An antibody Fv against a halobacterial HTH iclR-type domain-containing protein

The starting design is an antibody Fv that grips its target, an HTH iclR-type domain-containing protein from Halobacteria, with both its heavy chain (HC) and light chain (LC). Nothing here is measured in a laboratory: every structure and outcome comes from computation.

Target sequence: MGENRPRNDSGQYVTTRSPDDVLAAMEPLEPYTTGELADNLGWPRRTVYELLTTLEERGDVRKKKPEPRRAIWIRPEDTA

Starting design: VH: EVQLLESGGGLVQPGGSLRLSCAASGFTFSDYYMNWVRQAPGKGLEWVSSIYSGGDRIYYADSVKGRFTISRDNSKNTLYLQMNSLRAEDTAVYYCAGGRAPGTFSVWGQGTTVTVSS VL: DIQMTQSPSSLSASVGDRVTITCRSSQRIDRQLNWYQQKPGKAPKLLIFVASKLHSGVPSRFRGSGSETDFTLTISGLQPEDSATYYCQQSYYTSGTFGGGTKVEIK

The two are predicted to dock like this:
């Protein structure tokens, strides 16, 4: 905790914007654009794009980029 | 179909304990952020507690902190609320609620009634 | 602690009317504001999330607007089945605070 922050048990923390929060918003096998996920979460598109890139690096989502088109993100089915 | 079904409510004396359960079906429970929300007779909605999909981020309203414990068992698709040191002001209908985003309650159970009375 | 203030606490209106409910937060919450409908004896239902997005199956006569601290739910063309209590709720902080509710009655 930072020196100027309230205690964790106060209940006043801003909700997280983590890669796992983006992943939880995705139905397995359903394709999403970055913009769709940003709209559904109410977050800036750039923030969601960065979190999706992190998920891709972890292997939790797949990115597909049709040649003249925007990126499409797909969450695979759970394997574990 | 998506369902949440609460159980475990009842009549209890002040200082007593109850454990509420919420059985989930029709969706991938482990993806959902889960919550307890209560409503005292004739009053509005009051958030009680949240547990995030991973189970490691847990938050409580100040009014219940130290007395209530939220938990989940993703293998059984079940959410729990252990309520200790109950007070008259804890009397309410307790709803299980959740969704795929933190803090947004897209799915609700029908509630279970807790009455705390001498 | 964040406070969510709804107004009015109740209103009475006729079928076909436009009604407006306001919700004000004591702190800036971006667009992280939800609206719920609750009928007597029933669980709440999500109507609107992220200030203005309609939840699946919600009639288009419901509209949400606003950002930061001032938010509005508008019902255009009030119907008999819209008699209910409406709650705003913030999702910006982990505390998930609800407003006090607005009871809408049909004349």
């Amino acid at each position: 905790m930072g020196e100027n922050r309230p205690r964790n048990d106060s209940g006043q923390y801003v909700t997280t914007r983590s890669p796992d929060d983006v992943l939880a918003a995705m139905e397995p096998l359903e394709p999403y654009t970055t913009g769709e996920l940003a709209d559904n979460l109410g977050w800036p598109r750039r923030t969601v794009y960065e979190l999706l890139t992190t998920l891709e690096e972890r292997g939790d989502v797949r990115k597909k980029k049709p040649e003249p088109r925007r990126a499409i993100w797909i969450r695979p089915e759970d394997t574990a | 179909e998506v369902q949440l079904l609460e159980s475990g409510g009842g009549l209890v004396q002040p200082g007593g304990s109850l454990r509420l359960s919420c059985a989930a079906s029709g969706f991938t429970f482990s993806d959902y952020y889960m919550n307890w929300v209560r409503q005292a007779p004739g009053k509005g909605l009051e958030w009680v507690s949240s547990i995030y999909s991973g189970g490691d981020r847990i938050y409580y309203a100040d009014s219940v902190k130290g007395r209530f414990t939220i938990s989940r068992d993703n293998s059984k698709n079940t959410l729990y609320l252990q309520m200790n040191s109950l007070r008259a002001e804890d009397t309410a209908v307790y709803y299980c609620a959740g969704g795929r985003a933190p803090g947004t309650f897209s799915v609700w159970g029908q509630g279970t009634t807790v009455t705390v009375s001498s | 602690d964040i406070q969510m203030t709804q107004s009015p606490s109740s209103l009475s209106a006729s079928v076909g009317d436009r009604v407006t409910i306001t919700c004000r937060s004591s702190q800036r919450i971006d667009r992280q504001l939800n609206w719920y409908q609750q009928k007597p004896g029933k669980a709440p239902k999500l109507l609107i999330f992220v200030a203005s997005k309609l939840h699946s199956g919600v009639p288009s006569r419901f509209r949400g607007s606003g950002s930061e601290t001032d938010f509005t739910l508008t019902i255009s063309g009030l119907q008999p089945e819209d008699s209910a209590t409406y709650y705003c709720q913030q999702s910006y902080y982990t505390s998930g605070t609800f407003g006090g509710g607005t009871k809408v009655e049909i004349k």

Numbering is sequential along each chain. HC Tyr33 and HC Arg57 meet target Asp21, while HC Asp31 and HC Arg100 form salt bridges with target Arg75 and Glu27, respectively. The third LC loop lies along target Gln12 to Thr15, and other LC residues cover the end of a helix at target Asp39 to Gly42. Each round is compared with the baseline, the best design so far.

What happens when HC p.Asp31Ser is combined with LC p.Ser95Leu? Predicted binding is far weaker. Serine cannot supply the charge that HC Asp31 offers target Arg75, and leucine adds bulk where LC Ser95 only grazes target Gln12. The variant has no reliable modelled placement, and the two effects cannot be separated.

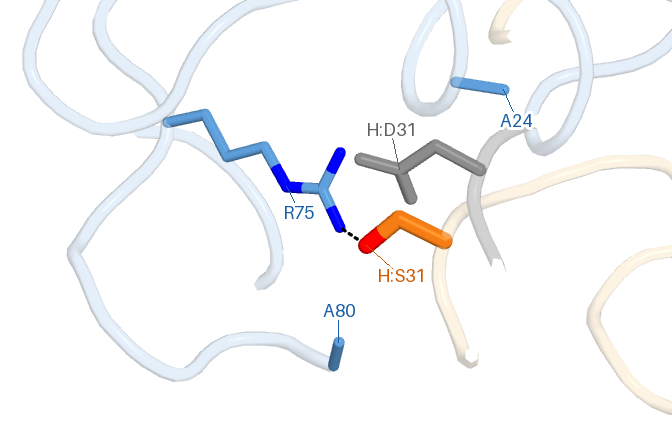
HC p.Asp31Ser near target Ala24 and Arg75, with the old side chain gray, the new one orange and target residues blue. In every panel, a dashed line is a polar contact in that particular model; some don't hold up in repeat predictions, and the text doesn't count them.

How does HC p.Asp31Phe fare on its own? It is predicted to weaken binding greatly. Phenylalanine cannot form the salt bridge to target Arg75, and no dependable pose emerges. Both replacements at this position remove the negative charge, which suggests that the charge matters.

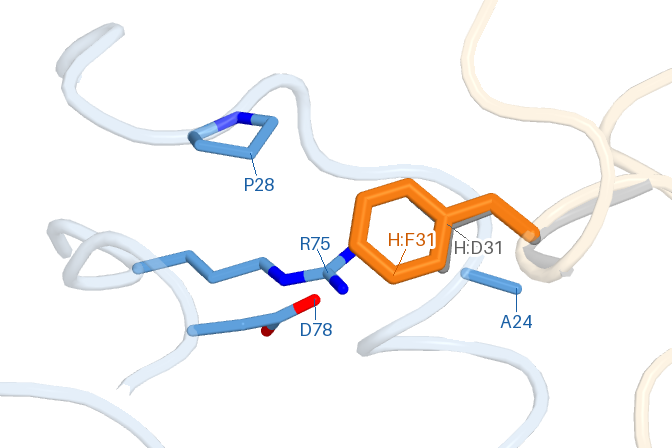
HC p.Asp31Phe, laid onto the baseline pose, near target Pro28, Arg75 and Asp78.

What about HC p.Arg100Phe, in the third HC loop? The variant is predicted to bind far worse. The arginine hydrogen-bonds to the backbone of target Ala24 and Met26, rests against target Ala25 and pairs with target Glu27, although it also lies near the like charge of target Arg75. The new contacts are uncertain, but a phenyl ring offers neither hydrogen-bond donors nor charge, a likely reason for the loss.

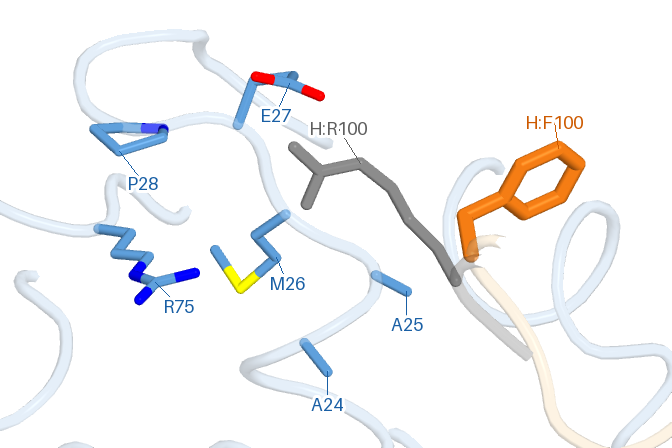
HC p.Arg100Phe beside target Ala24 to Pro28 and Arg75.

What follows from LC p.Gln32Asn, in the first LC loop? The predicted effect is strongly negative. Glutamine hydrogen-bonds to the backbone of target Leu41 and Gly42. Asparagine keeps the amide but is one carbon shorter, so it may fail to reach, though there is no trustworthy pose to confirm this.

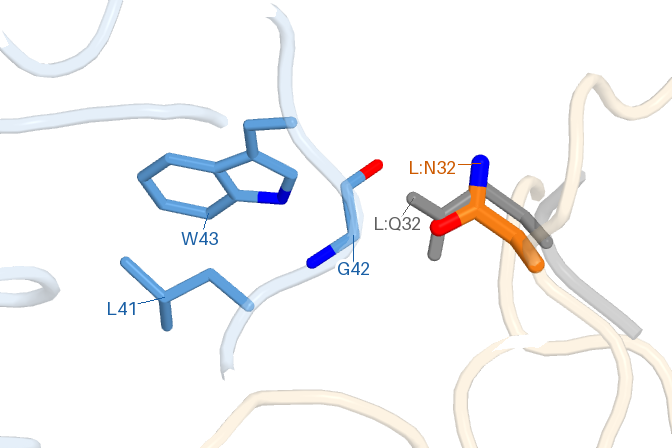
LC p.Gln32Asn beside target Leu41, Gly42 and Trp43.

And LC p.Val50Phe, in the second LC loop? This is predicted to impair binding severely. Valine sits against target Gly42, which has no side chain and so allows a close approach. The variant cannot be placed with confidence, perhaps because the ring needs more room than this spot provides.

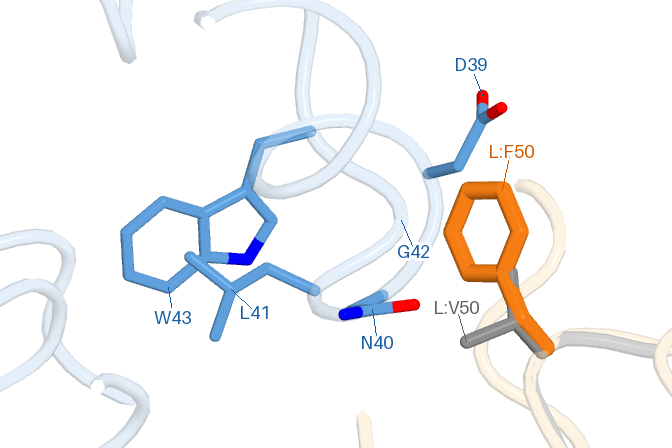
LC p.Val50Phe, laid onto the baseline pose, beside target Asp39 to Trp43.

What comes of pairing HC p.Tyr52Trp with HC p.Pro102Phe? Predicted binding is much weaker. HC Tyr52, in the second loop, only brushes target Thr15, as HC Pro102, in the third, does target Asp21. Larger rings might crowd the interface, or losing proline might reshape its loop, but the pose is unresolved and neither substitution can be singled out.

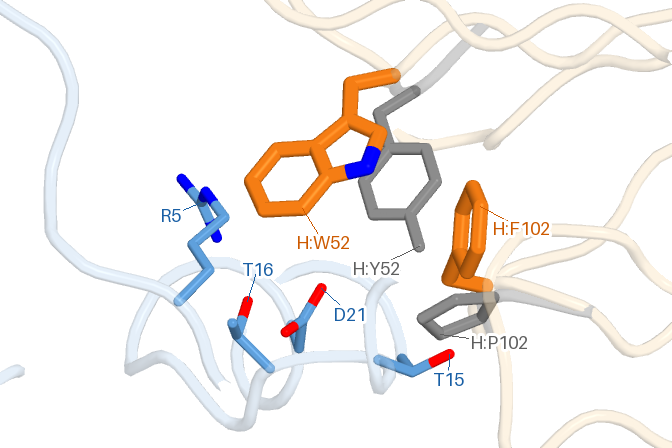
HC p.Tyr52Trp and HC p.Pro102Phe near target Arg5, Thr15, Thr16 and Asp21.

How does the design respond to HC p.Arg100Ala? It is predicted to bind far worse. Alanine can make neither arginine's hydrogen bonds to the target backbone nor its salt bridge to target Glu27, and no firm pose results. Since a small side chain and a large one both fare badly, the missing polar chemistry is a likelier cause than crowding.

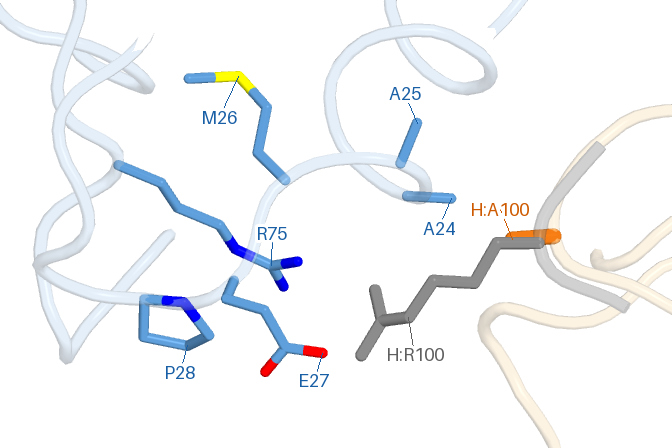
HC p.Arg100Ala beside target Ala24 to Pro28 and Arg75.

What does LC p.Val50Ile do? It is predicted to weaken binding sharply. Isoleucine adds just one carbon to the side chain that meets target Gly42, yet the placement becomes uncertain. Together with the phenylalanine result, this points to a tight limit on size.

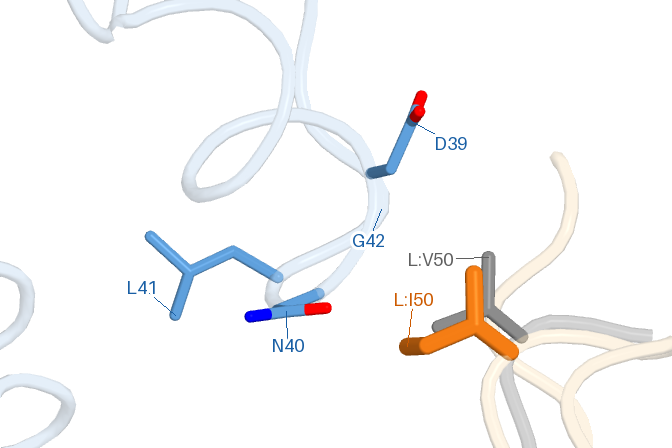
LC p.Val50Ile beside target Asp39 to Gly42.

Where does LC p.Tyr92Val, in the third LC loop, lead? The predicted effect is large and negative. The tyrosine lies against target Val14 while its backbone hydrogen-bonds to target Thr15. Valine's contacts cannot be read reliably, but losing the broad ring may remove packing that holds those backbone bonds in register.

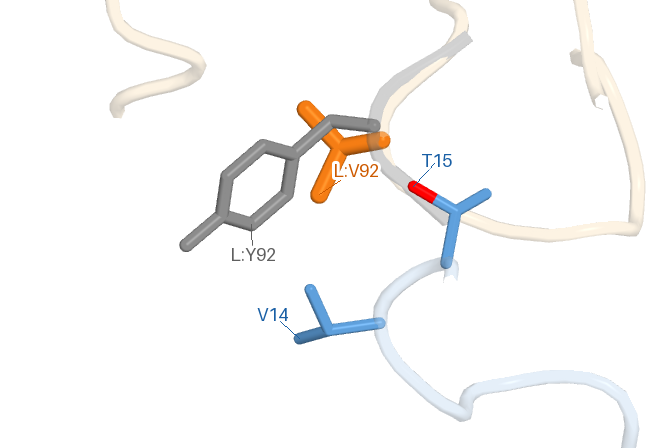
LC p.Tyr92Val, laid onto the baseline pose, beside target Val14 and Thr15.

What if HC p.Tyr52Phe comes with LC p.Ser95Thr? Predicted binding is about the same, so the starting design remains the baseline. Two glancing contacts become closer: HC Phe52 presses on target Thr15, and LC Thr95 touches and hydrogen-bonds to target Gln12. Extra contacts in a model need not add up to a better design.

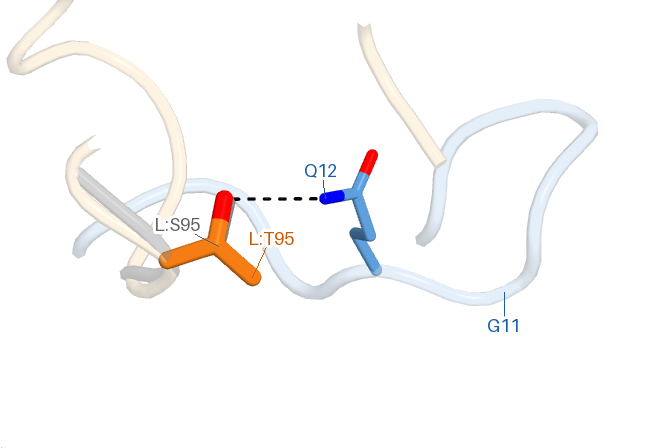
LC p.Ser95Thr beside target Gly11 and Gln12.

What is the effect of HC p.Tyr33Asn, in the first HC loop? It is predicted to improve binding, and it enters the baseline. Tyrosine hydrogen-bonds to target Asp21 and leans on target Ala24, whereas asparagine makes no steady target contact. Meanwhile HC Arg100 gains packing against target Ala24, and HC Pro102 against target Asp21. The smaller residue may let the third HC loop settle closer.

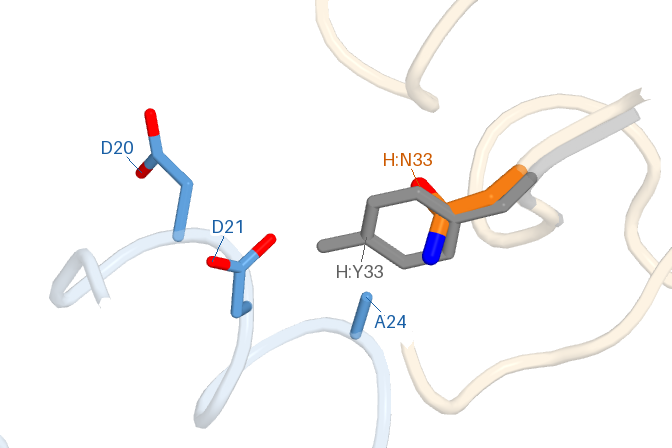
HC p.Tyr33Asn near target Asp20, Asp21 and Ala24.

How do HC p.Tyr52Phe and LC p.Tyr92Phe fare together? The predicted effect is roughly neutral, and neither is kept. HC position 52 still only skims target Thr15 and Asp21. LC Phe92 preserves the packing on target Val14 and the backbone bonds to target Thr15, while the backbone of LC Asp1 gains a hydrogen bond to target Ser10. Set beside the valine result, this suggests that LC position 92 needs its ring more than its hydroxyl.

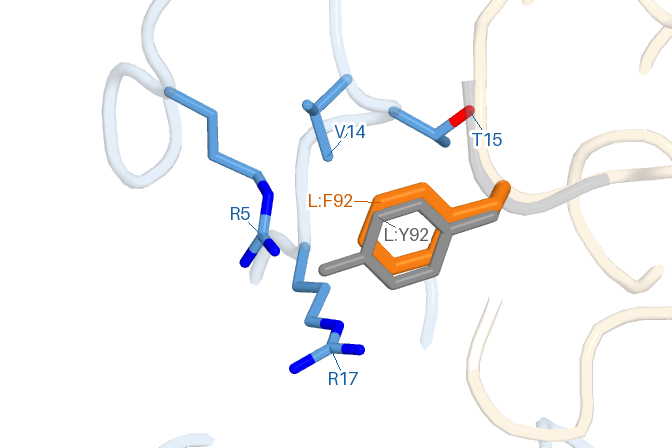
LC p.Tyr92Phe near target Val14, Thr15 and Arg17.

What about HC p.Ala101Ile, in the third HC loop? Predicted binding is stronger, and the substitution is carried forward. Alanine hardly reaches target Asn40 and Leu41, but isoleucine nestles against both and against target Ala25. It plausibly fills a partly hydrophobic gap between two target helices, outweighing the lost contact of LC Asp1 with target Gln12.

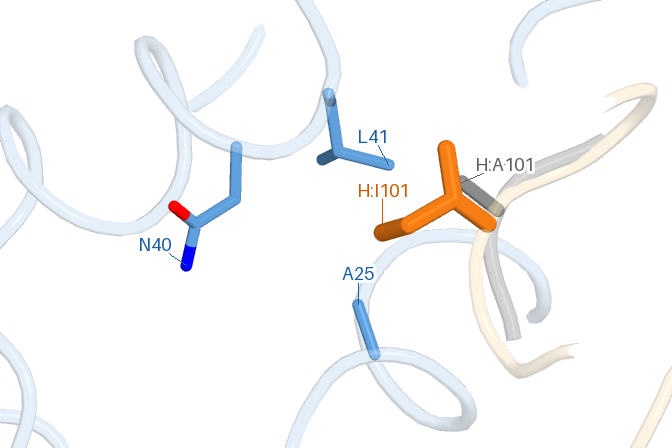
HC p.Ala101Ile beside target Ala25, Asn40 and Leu41.

What happens with HC p.Ile101His plus LC p.Asp30Trp? The pair is predicted to impair binding greatly. Histidine puts a polar ring where isoleucine meets target Ala25, Asn40 and Leu41, and tryptophan removes the first LC loop's salt bridge to target Arg17. With no credible pose, either or both could be responsible.

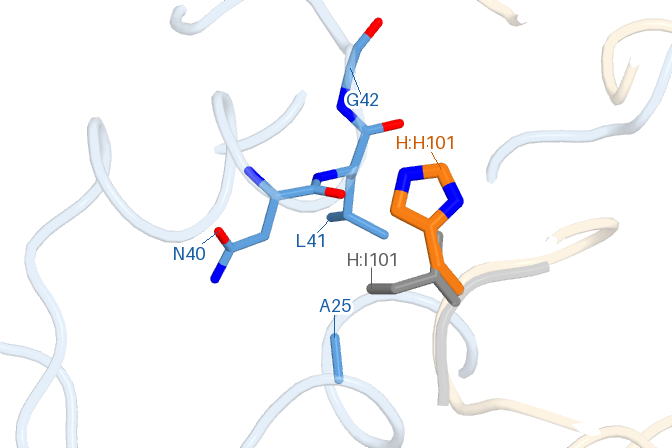
HC p.Ile101His, laid onto the baseline pose, near target Ala25, Asn40 and Leu41.

And HC p.Ser53Thr together with LC p.Thr94Glu? They are predicted to strengthen binding, and both join the baseline. HC position 53 only grazes target Ala24, before and after. LC Glu94 keeps threonine's backbone pairing and packing with target Tyr13, and adds a salt bridge to target Arg5, contact with target Thr15 and a hydrogen bond to the backbone of target Thr16. HC Arg57 also gains packing on target Thr16 and a bond to its backbone. The contacts point toward the glutamate, but no variant tests it alone.

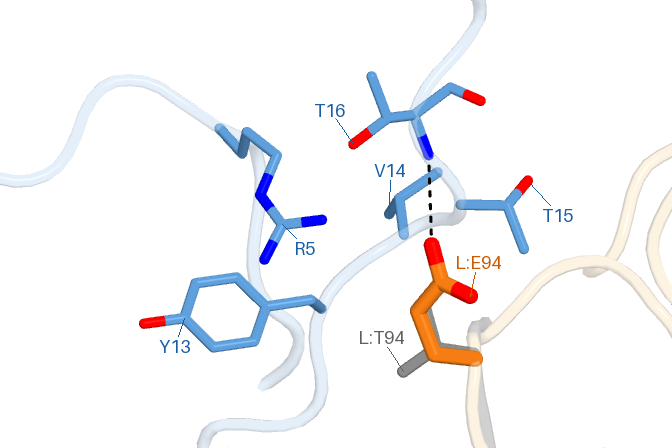
LC p.Thr94Glu beside target Arg5 and Tyr13 to Thr16.

What results from HC p.Arg57Ile with HC p.Arg100Leu? The variant is predicted to bind far worse, so the baseline stands. HC Arg57, in the second loop, hydrogen-bonds to target Thr16 and Ser18 and pairs with target Asp21, while HC Arg100 bonds to the backbone of target Ala24 and Met26. Hydrocarbon side chains can do none of this, which may explain why the pose becomes uncertain, though each substitution's share is unknown.

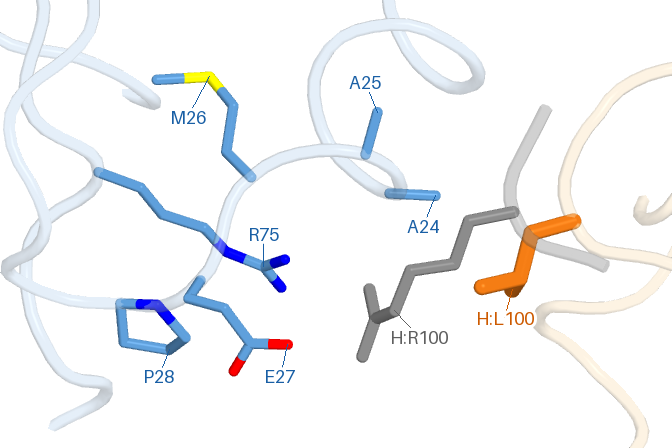
HC p.Arg100Leu beside target Ala24 to Pro28 and Arg75.

The best design overall carries HC p.Tyr33Asn, HC p.Ser53Thr, HC p.Ala101Ile and LC p.Thr94Glu. It is predicted to bind far better than the start, with a confidently modelled interface.

Final design: VH: EVQLLESGGGLVQPGGSLRLSCAASGFTFSDYNMNWVRQAPGKGLEWVSSIYTGGDRIYYADSVKGRFTISRDNSKNTLYLQMNSLRAEDTAVYYCAGGRIPGTFSVWGQGTTVTVSS VL: DIQMTQSPSSLSASVGDRVTITCRSSQRIDRQLNWYQQKPGKAPKLLIFVASKLHSGVPSRFRGSGSETDFTLTISGLQPEDSATYYCQQSYYESGTFGGGTKVEIK

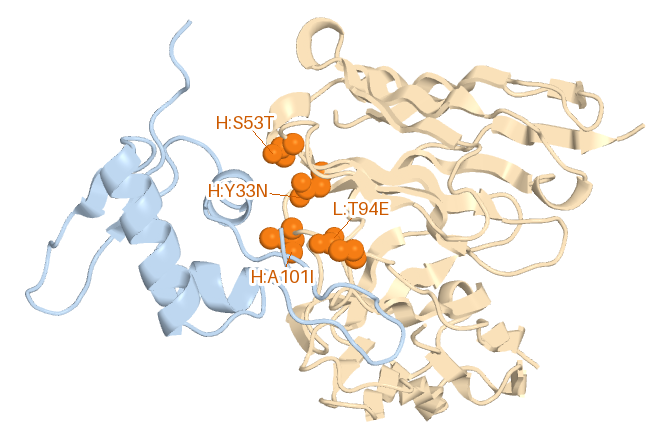
The final complex, with the target pale blue, the binder pale orange and side chains that differ from the start as orange spheres.

So what does this target want from a binder? The predictions favor polar anchors: aspartate at HC 31 facing target Arg75, arginine at HC 100 reaching the backbone of target Ala24 and Met26, and glutamine at LC 32 reaching that of target Leu41 and Gly42. Arginine at HC 57 and glutamate at LC 94 also appear suited to target Asp21 and Arg5, respectively, though both are tested only in paired substitutions.

For packing, the predictions favor isoleucine at HC 101 between the target helices, an aromatic ring at LC 92 over target Val14, and valine at LC 50 against target Gly42, with asparagine preferred to tyrosine at HC 33. They argue against enlarging LC 50, shortening LC 32, removing the ring at LC 92, or trading the charged anchors for hydrophobic side chains.